Redesigning a minibinder for Sm D2

The target was the small nuclear ribonucleoprotein Sm D2.

Target sequence: MSLLNKPKTEMTPEELQKREEEEFNTGPLSVLTQSVKNNTQVLVNCRNNKKLLGRVKAFDRHCNMVLENVKEMWTEVPKSGKGKKKSKPVNKDRYISKMFLRGDSVIVVLRNPLITGK

Starting binder sequence: PSELEEAKMETKMFFGMLSSSPEQGIRFAEEALRQVKAQYRFSKARGEEDIAYRLRLFIEALREYIRELRRELRRERRRASQ

Here is the predicted structure of the unmutated complex.
Amino acid sequence: MSLLNKPKTEMTPEELQKREEEEFNTGPLSVLTQSVKNNTQVLVNCRNNKKLLGRVKAFDRHCNMVLENVKEMWTEVPKSGKGKKKSKPVNKDRYISKMFLRGDSVIVVLRNPLITGK
Amino acid sequence: PSELEEAKMETKMFFGMLSSSPEQGIRFAEEALRQVKAQYRFSKARGEEDIAYRLRLFIEALREYIRELRRELRRERRRASQ
Repeated sequence: MSLLNKPKTEMTPEELQKREEEEFNTGPLSVLTQSVKNNTQVLVNCRNNKKLLGRVKAFDRHCNMVLENVKEMWTEVPKSGKGKKKSKPVNKDRYISKMFLRGDSVIVVLRNPLITGK
Repeated sequence: PSELEEAKMETKMFFGMLSSSPEQGIRFAEEALRQVKAQYRFSKARGEEDIAYRLRLFIEALREYIRELRRELRRERRRASQ
């Protein structure tokens, strides 16, 4: 039974420690842990429609993180698209050598799906 | 456009930037889909409804992208088999 569904106010100290371990072994924290350990990239979806591909240098349980060698990617729709159904989104990207990302901006963290060395 | 249509458009553009062929794109998107589904279940279990909603949009966008790539791959195979 997962302790992730139980209110913390109903937990013993032992259950709280086990819950923390479960959090690090599942979900986004496990992906961040593996990125630091294996020096591998992650893909981060952010609430502002930006995606980040980079390596995790450091992180905490709230998914606040320091990323390195980041490719930041997003799309923009030209603002003068009045009445025109052909205002096509434009892909944008930029390189960021090092950045801090607030955990509350994170929707999902994925291990880089293209880890085939391509 | 709806949030779903935005998610589809963003997913297609973004994942298209990351792959060099329909075959690679399918593999990339299928692996991403597997990971997103796992995190969707995690978010639902924690009652994080806003995150779960956004992940559901991403799941559907990934499914549509995979369908588009499979259609493209079939067209390429037909042209190659003259």

The structures, and the effect of every sequence change, were inferred from computer predictions rather than measured.

The first candidate carried F58Y and was predicted to bind more weakly than the starting design, our initial baseline. Phe58, on the binder's third helix, had rested against the target's Asn45 and Val108. With tyrosine, the binder could not be placed reliably. The added hydroxyl may have been hard to accommodate against those strand residues, and the substitution was dropped.

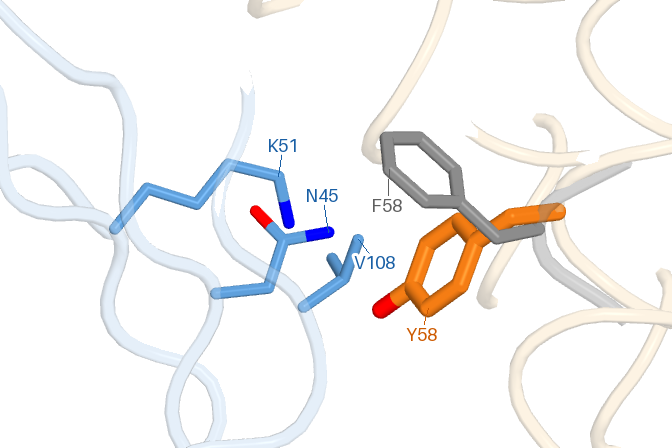
F58Y beside target Asn45, Lys51 and Val108, with the old side chain in gray, the new one in orange and target residues in blue. Throughout, dashed lines are the polar contacts of just the one model drawn; the text follows the consensus of the predictions, so the two can differ.

Next came F14D, on the first helix, which underperformed in silico. The binder's Phe14 had lain against Leu43, Lys51 and Met73 of the target, whereas the aspartate version had no dependable binding position. A short, charged side chain was probably a poor replacement for a ring on this largely nonpolar surface.

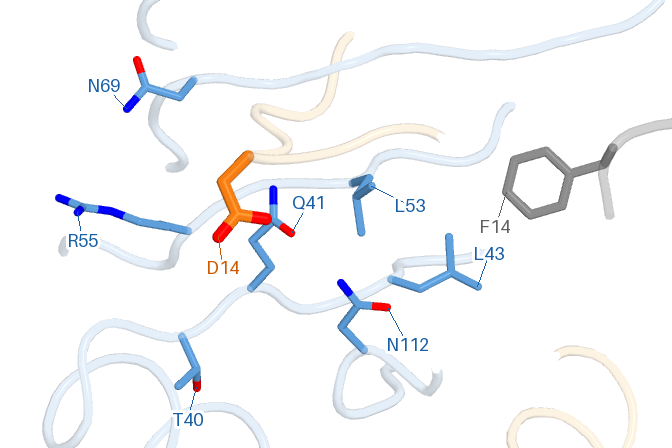
F14D laid onto the earlier pose, near target residues including Gln41, Leu43 and Leu53.

Back on the third helix, F58M was predicted to bind more tightly. Where phenylalanine had pressed against target Asn45 and Val108, methionine only grazed them, so the contacts did not explain the gain. Perhaps a flexible side chain fitted here more easily than either aromatic ring. This candidate became the baseline.

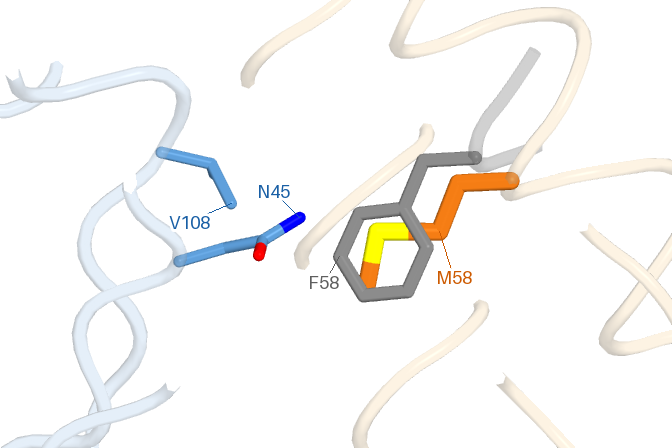
F58M with target Asn45 and Val108.

The pair E10Q and F14Y, both on the first helix, was expected to make a far weaker binder. Yet little changed in the contacts. The binder's Glu10 had by now only brushed target Asn49 and Thr75, and glutamine still brushed Asn49, while Tyr14 met target Lys51 and Met73 just as phenylalanine had. The lost charge, the added hydroxyl or both could have been responsible, and neither substitution was kept.

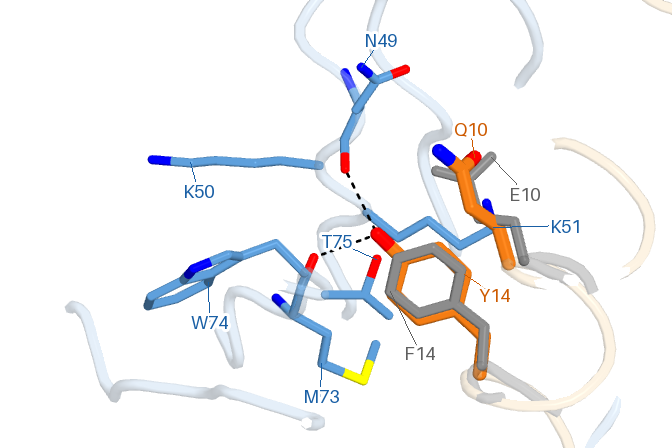
E10Q and F14Y among target residues including Asn49, Lys51, Met73 and Thr75.

On the second helix, F28M and A32N together outperformed the baseline in silico. Met28 kept the contacts that phenylalanine had made with target Pro113 and Leu114. Ala32 had leaned on Pro113, whereas Asn32 formed a hydrogen bond to the backbone of target Arg111, something a methyl group cannot do.

The binder also shifted. Its Glu10 came against target Leu43 and Lys51 and hydrogen-bonded to Asn45, while its Met9, Met13 and Phe14 left target Pro89, Asn91 and Lys51, respectively. The new hydrogen bonds may have favored this arrangement, but neither substitution could be credited alone. Both joined F58M in the baseline.

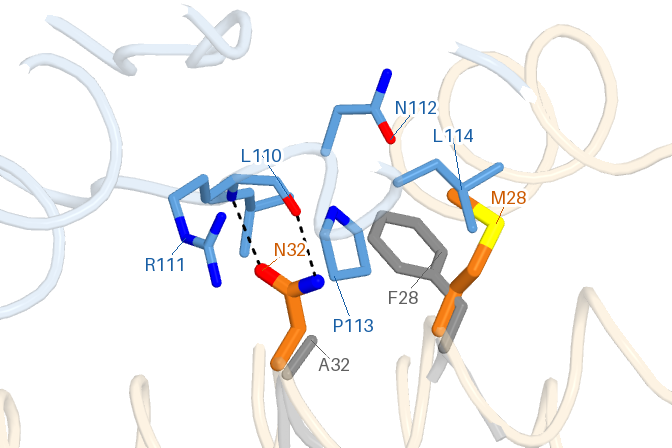
F28M and A32N along target Leu110 to Leu114, with the old binder laid onto the new pose.

Against this new baseline, R54H was predicted to bind far more weakly. Arg54, on the third helix, had lain against target Ile107, and with histidine the binder's position became uncertain. Arginine has a long hydrocarbon stem beneath its charge, and a short, rigid ring may have been unable to cover the isoleucine in the same way.

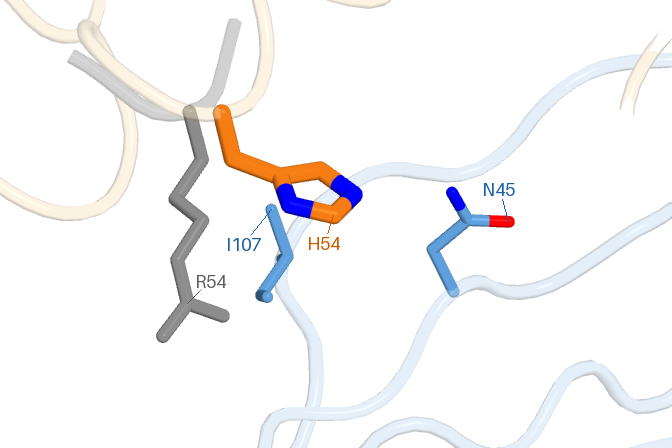
R54H near target Asn45 and Ile107.

One position along, L55Y underperformed by a wide margin in silico. The binder's Leu55 had made a nonpolar contact with target Val108, and the tyrosine version gave no convincing complex. A larger ring with a polar tip plausibly crowded a place that suited leucine, so Leu55 stayed.

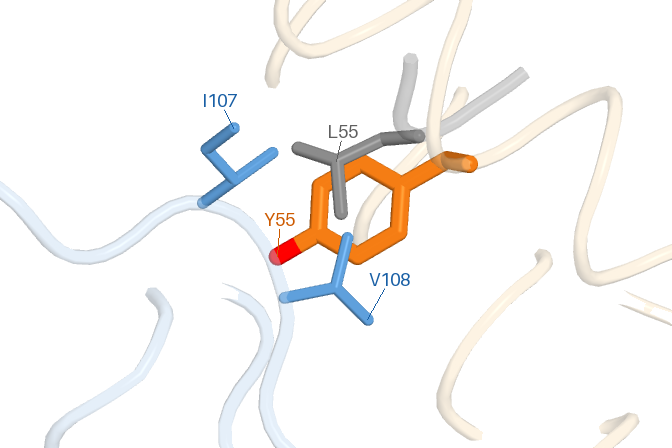
L55Y beside target Ile107 and Val108.

The candidate with M13F, on the first helix, was expected to be a much weaker binder. Met13 had lacked a consistent partner, while phenylalanine reached target Thr75, Pro89 and Asn91. The binder shifted, bringing its Phe14 onto target Met73 and its Gln35 onto target Leu110, with a hydrogen bond to the Arg111 backbone. But the binder's Glu10 lost its hold on target Leu43, Asn45 and Lys51. The new contacts apparently did not make up for the arrangement they displaced, and methionine was retained.

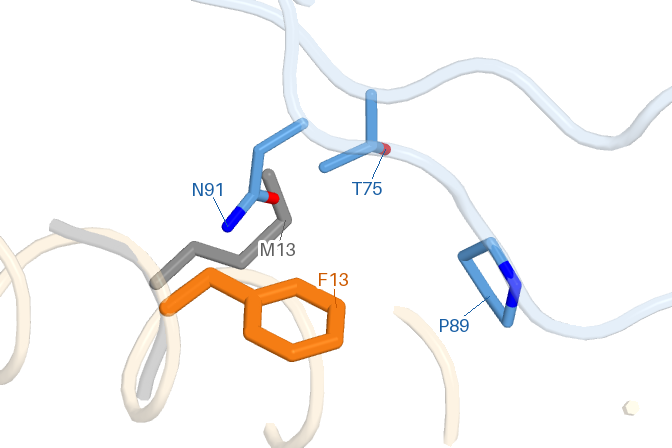
M13F with target Thr75, Pro89 and Asn91, the old binder laid onto the new pose.

Combining F14V with L18I on the same helix gave far weaker predicted binding. In the baseline, Phe14 now sat among target Leu43, Leu53, Leu110, Arg111 and Asn112, and the binder's Leu18 also touched Asn112. The candidate had no reliable placement. Valine may have been too small to fill the ring's space, and both new residues branch close to the backbone, which tends to disfavor a helix. Their effects could not be separated.

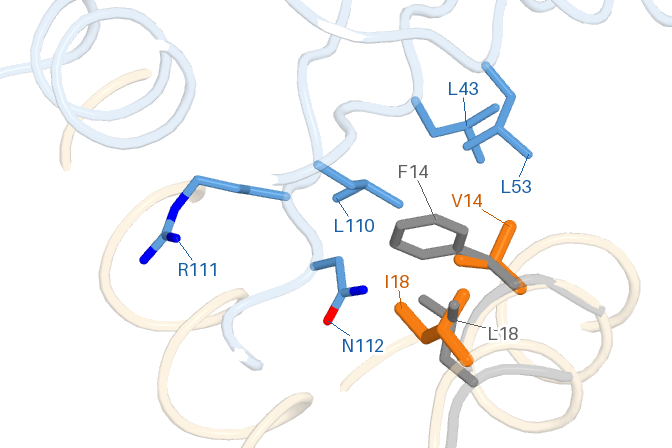
F14V and L18I laid onto the earlier pose, with target Leu43, Leu53, Leu110, Arg111 and Asn112.

A single substitution there, L18Q, was also predicted to bind much more weakly. Leucine had rested on target Asn112, and although glutamine might seem a natural partner for asparagine, no trustworthy complex emerged. Leucine's particular shape and nonpolar surface may have mattered more than the chance of a hydrogen bond.

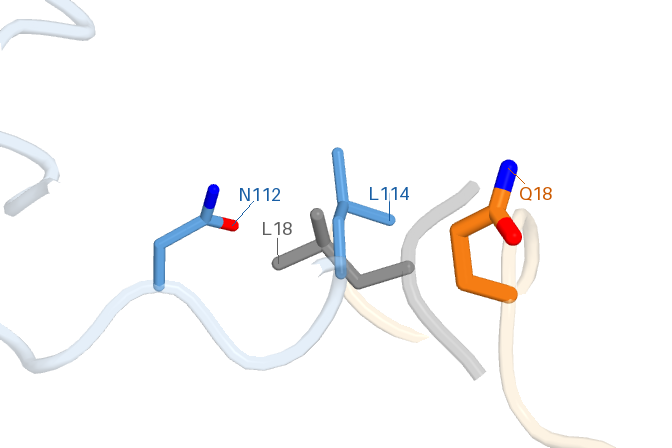
L18Q near target Asn112 and Leu114.

With Q24Y, on the second helix, the design greatly underperformed in silico. Gln24 had touched Leu114 in the loop near the target's C terminus. Tyrosine can pair well with leucine, but here it left the binding position unresolved. The contacts offered no clear reason, though the ring's bulk was one possibility.

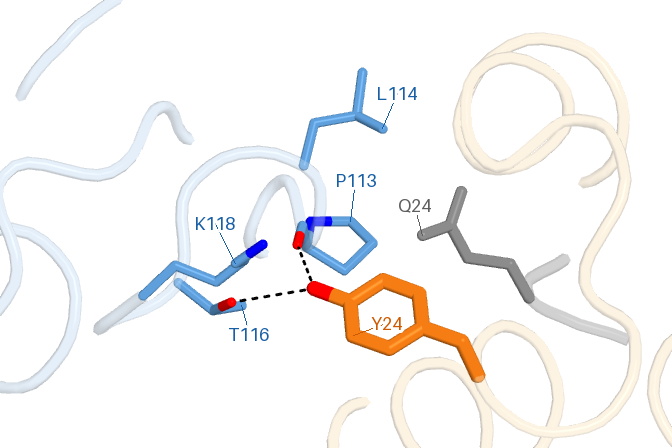
Q24Y with target Pro113, Leu114, Thr116 and Lys118.

The next candidate joined L18K on the first helix to E31D on the second, and was expected to be a far weaker binder. Leu18 and Glu31 had met target Asn112 and Pro113, respectively, and after the change the binder could not be positioned with confidence. Adding a charge at one site or shortening the side chain at the other could each have disturbed the fit along this loop.

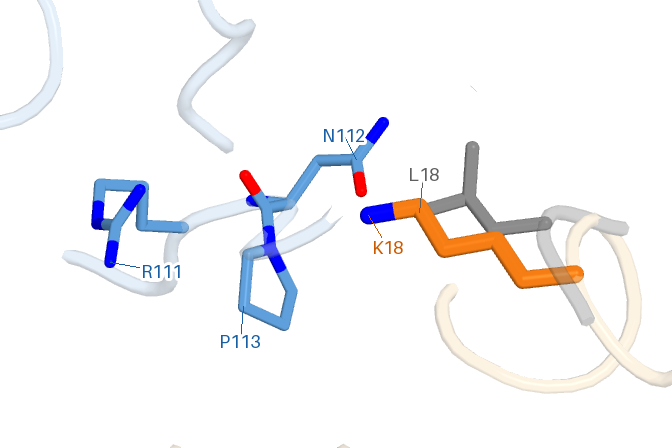
L18K laid onto the earlier pose, beside target Arg111, Asn112 and Pro113.

Further along the second helix, F42I sharply weakened predicted binding. Phe42 had lain against target Pro28, in a helical stretch, and the isoleucine version had no well-defined position. Aromatic rings often stack favorably on proline, and isoleucine presumably could not supply that flat face. The baseline was unchanged.

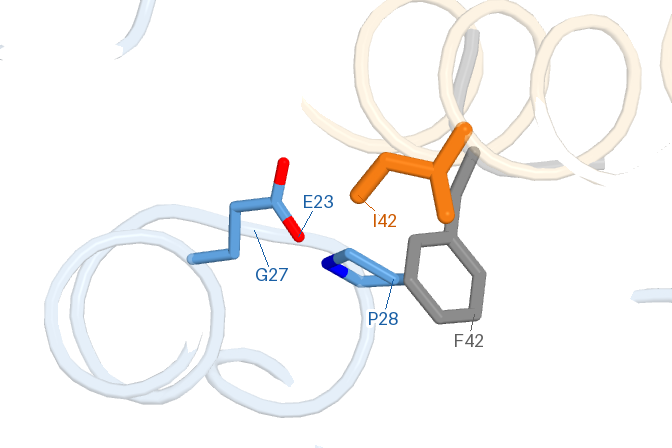
F42I laid onto the earlier pose, with target Glu23, Gly27 and Pro28.

Together, E10M and R54D underperformed heavily in silico. On the first helix, Glu10 had touched target Leu43 and Lys51 and hydrogen-bonded to Asn45, and on the third, Arg54 had covered target Ile107. No dependable arrangement replaced these contacts. Methionine is a poor hydrogen-bond partner and aspartate lacks arginine's long stem, so either might have contributed.

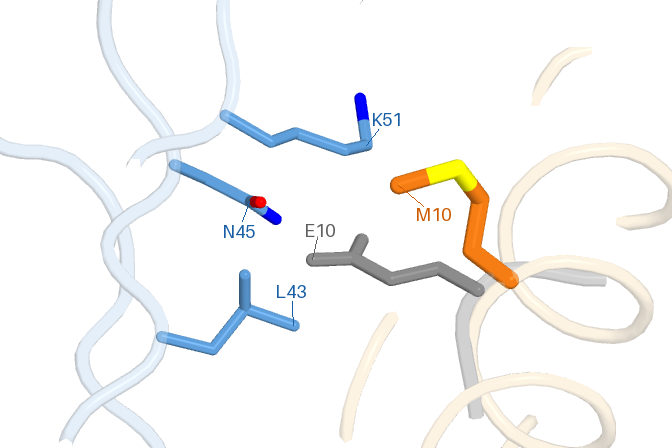
E10M laid onto the earlier pose, near target Leu43, Asn45 and Lys51.

The second-helix substitution E31L was predicted to bind far more weakly. Leucine touched target Pro113 just as glutamate had, while elsewhere the binder's Met58 lost contact with target Leu110. That modest difference did not readily explain so large an effect. A greasier partner for the proline brought no computed benefit, and Glu31 stayed.

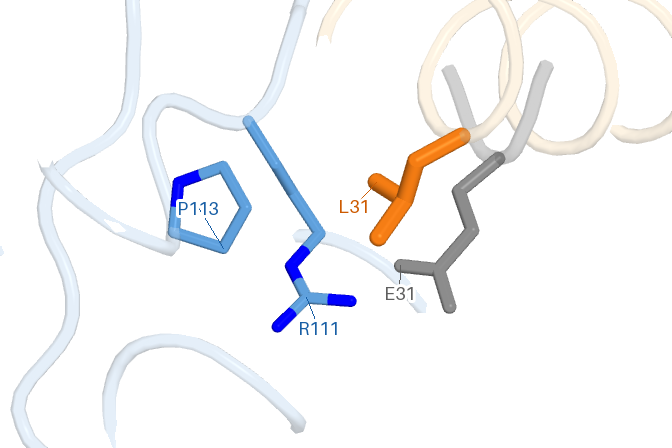
E31L beside target Arg111 and Pro113.

On the first helix, F15M was expected to give a much weaker binder. Phe15 had only skimmed target Leu110, yet with methionine the whole placement became uncertain. So light a contact hardly accounted for the result. The ring may instead have helped hold the binder's own helices in position.

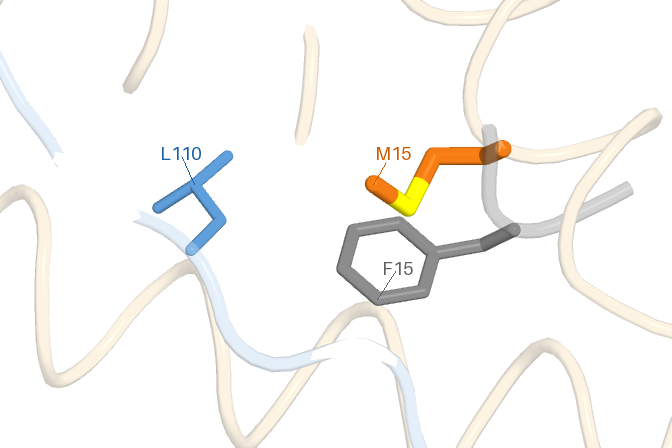
F15M with target Leu110.

A candidate carrying F14R and I51R underperformed in silico. Phe14 had occupied the patch around target Leu43, Leu53 and Leu110, and Ile51, on the third helix, had touched target Arg47. The binder now sat differently. Its Arg14 lay against target Ile96 and made backbone-to-backbone hydrogen bonds with Lys98 and Phe100, but came near the like charge of Arg94. Its Arg51 touched and hydrogen-bonded to target Gln17 and formed a salt bridge with Glu20. Positive charges probably suited neither the original nonpolar patch nor the neighborhood of Arg47, though the two effects were not isolated. The pair was dropped.

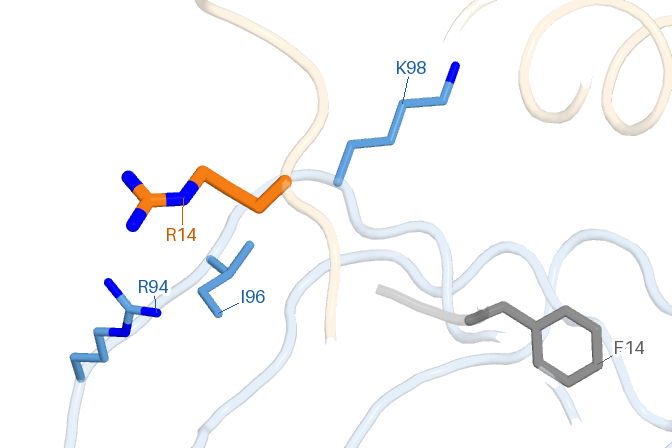
F14R with target Arg94, Ile96 and Lys98, the old binder laid onto the new pose.

With E10D, on the first helix, the design was predicted to bind far more tightly. Aspartate kept glutamate's contacts with target Leu43 and Lys51 and its hydrogen bond to Asn45, and added a salt bridge with Lys51. Nearby, the binder's Met13 gained contacts with target Leu43 and Met73, and its Phe14 reached target Val42. Shortening the side chain by one carbon while keeping the charge may have positioned the carboxylate better and let the helix settle closer. The substitution was kept.

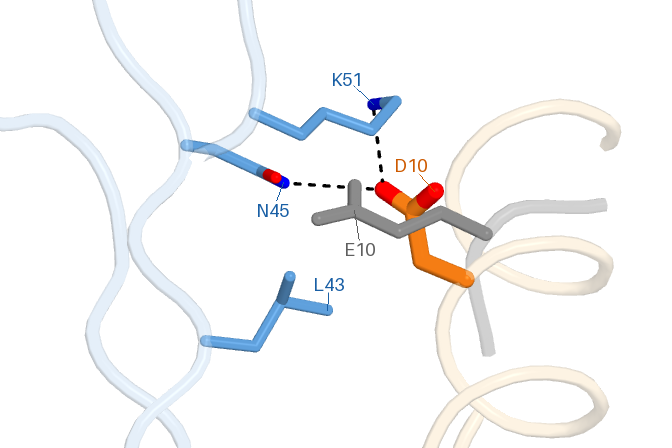
E10D beside target Leu43, Asn45 and Lys51.

That candidate was the best overall. It carried E10D, F28M, A32N and F58M, and was expected to be a far stronger binder than the starting design, with a confidently predicted interface.

Final binder sequence: PSELEEAKMDTKMFFGMLSSSPEQGIRMAEENLRQVKAQYRFSKARGEEDIAYRLRLMIEALREYIRELRRELRRERRRASQ

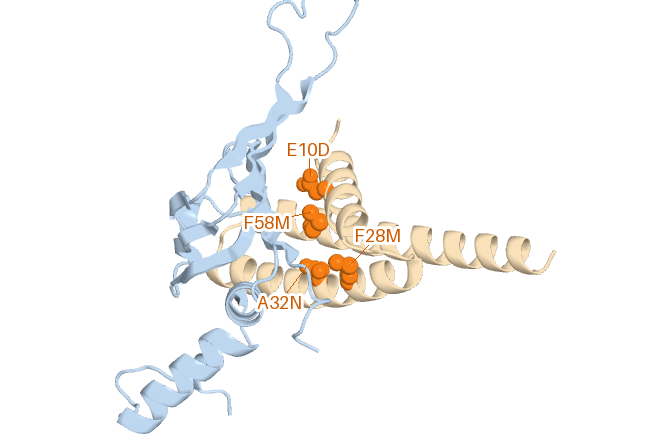
The whole final complex, with the target in pale blue, the binder in pale orange and side chains that differ from the start as orange spheres.

So what did this target want from a binder? On the first helix, the predictions favored a short acidic side chain, Asp10, facing target Asn45 and Lys51. Beside it, Phe14 supplied a large nonpolar ring for the patch around target Leu43, Leu53 and Leu110, supported by the binder's Met13 and Met17. Leucine was preferred at position 18, against target Asn112, and phenylalanine at 15, despite its minimal contact.

On the second helix, they favored flexible Met28 together with polar Asn32, the former along target Asn112 to Leu114 and the latter bonded to the Arg111 backbone. The binder's Gln24 and Glu31 were best left against that loop, as was its aromatic Phe42 against target Pro28. On the third helix, they favored the long stem of Arg54 and the aliphatic Leu55 and Met58 over target Ile107, Val108 and Leu110. Binder Gln39 hydrogen-bonded to the target's Val109 backbone, and binder Asp50 paired with target Arg47, but neither was varied.

The things to avoid, according to these predictions, were aromatic rings at binder positions 13, 24, 55 and 58, charged or polar replacements for Phe14 and Leu18, and shorter side chains in place of Arg54. Extra contacts alone were a poor guide: the large predicted gain came from keeping an acidic group at position 10 and adjusting its reach.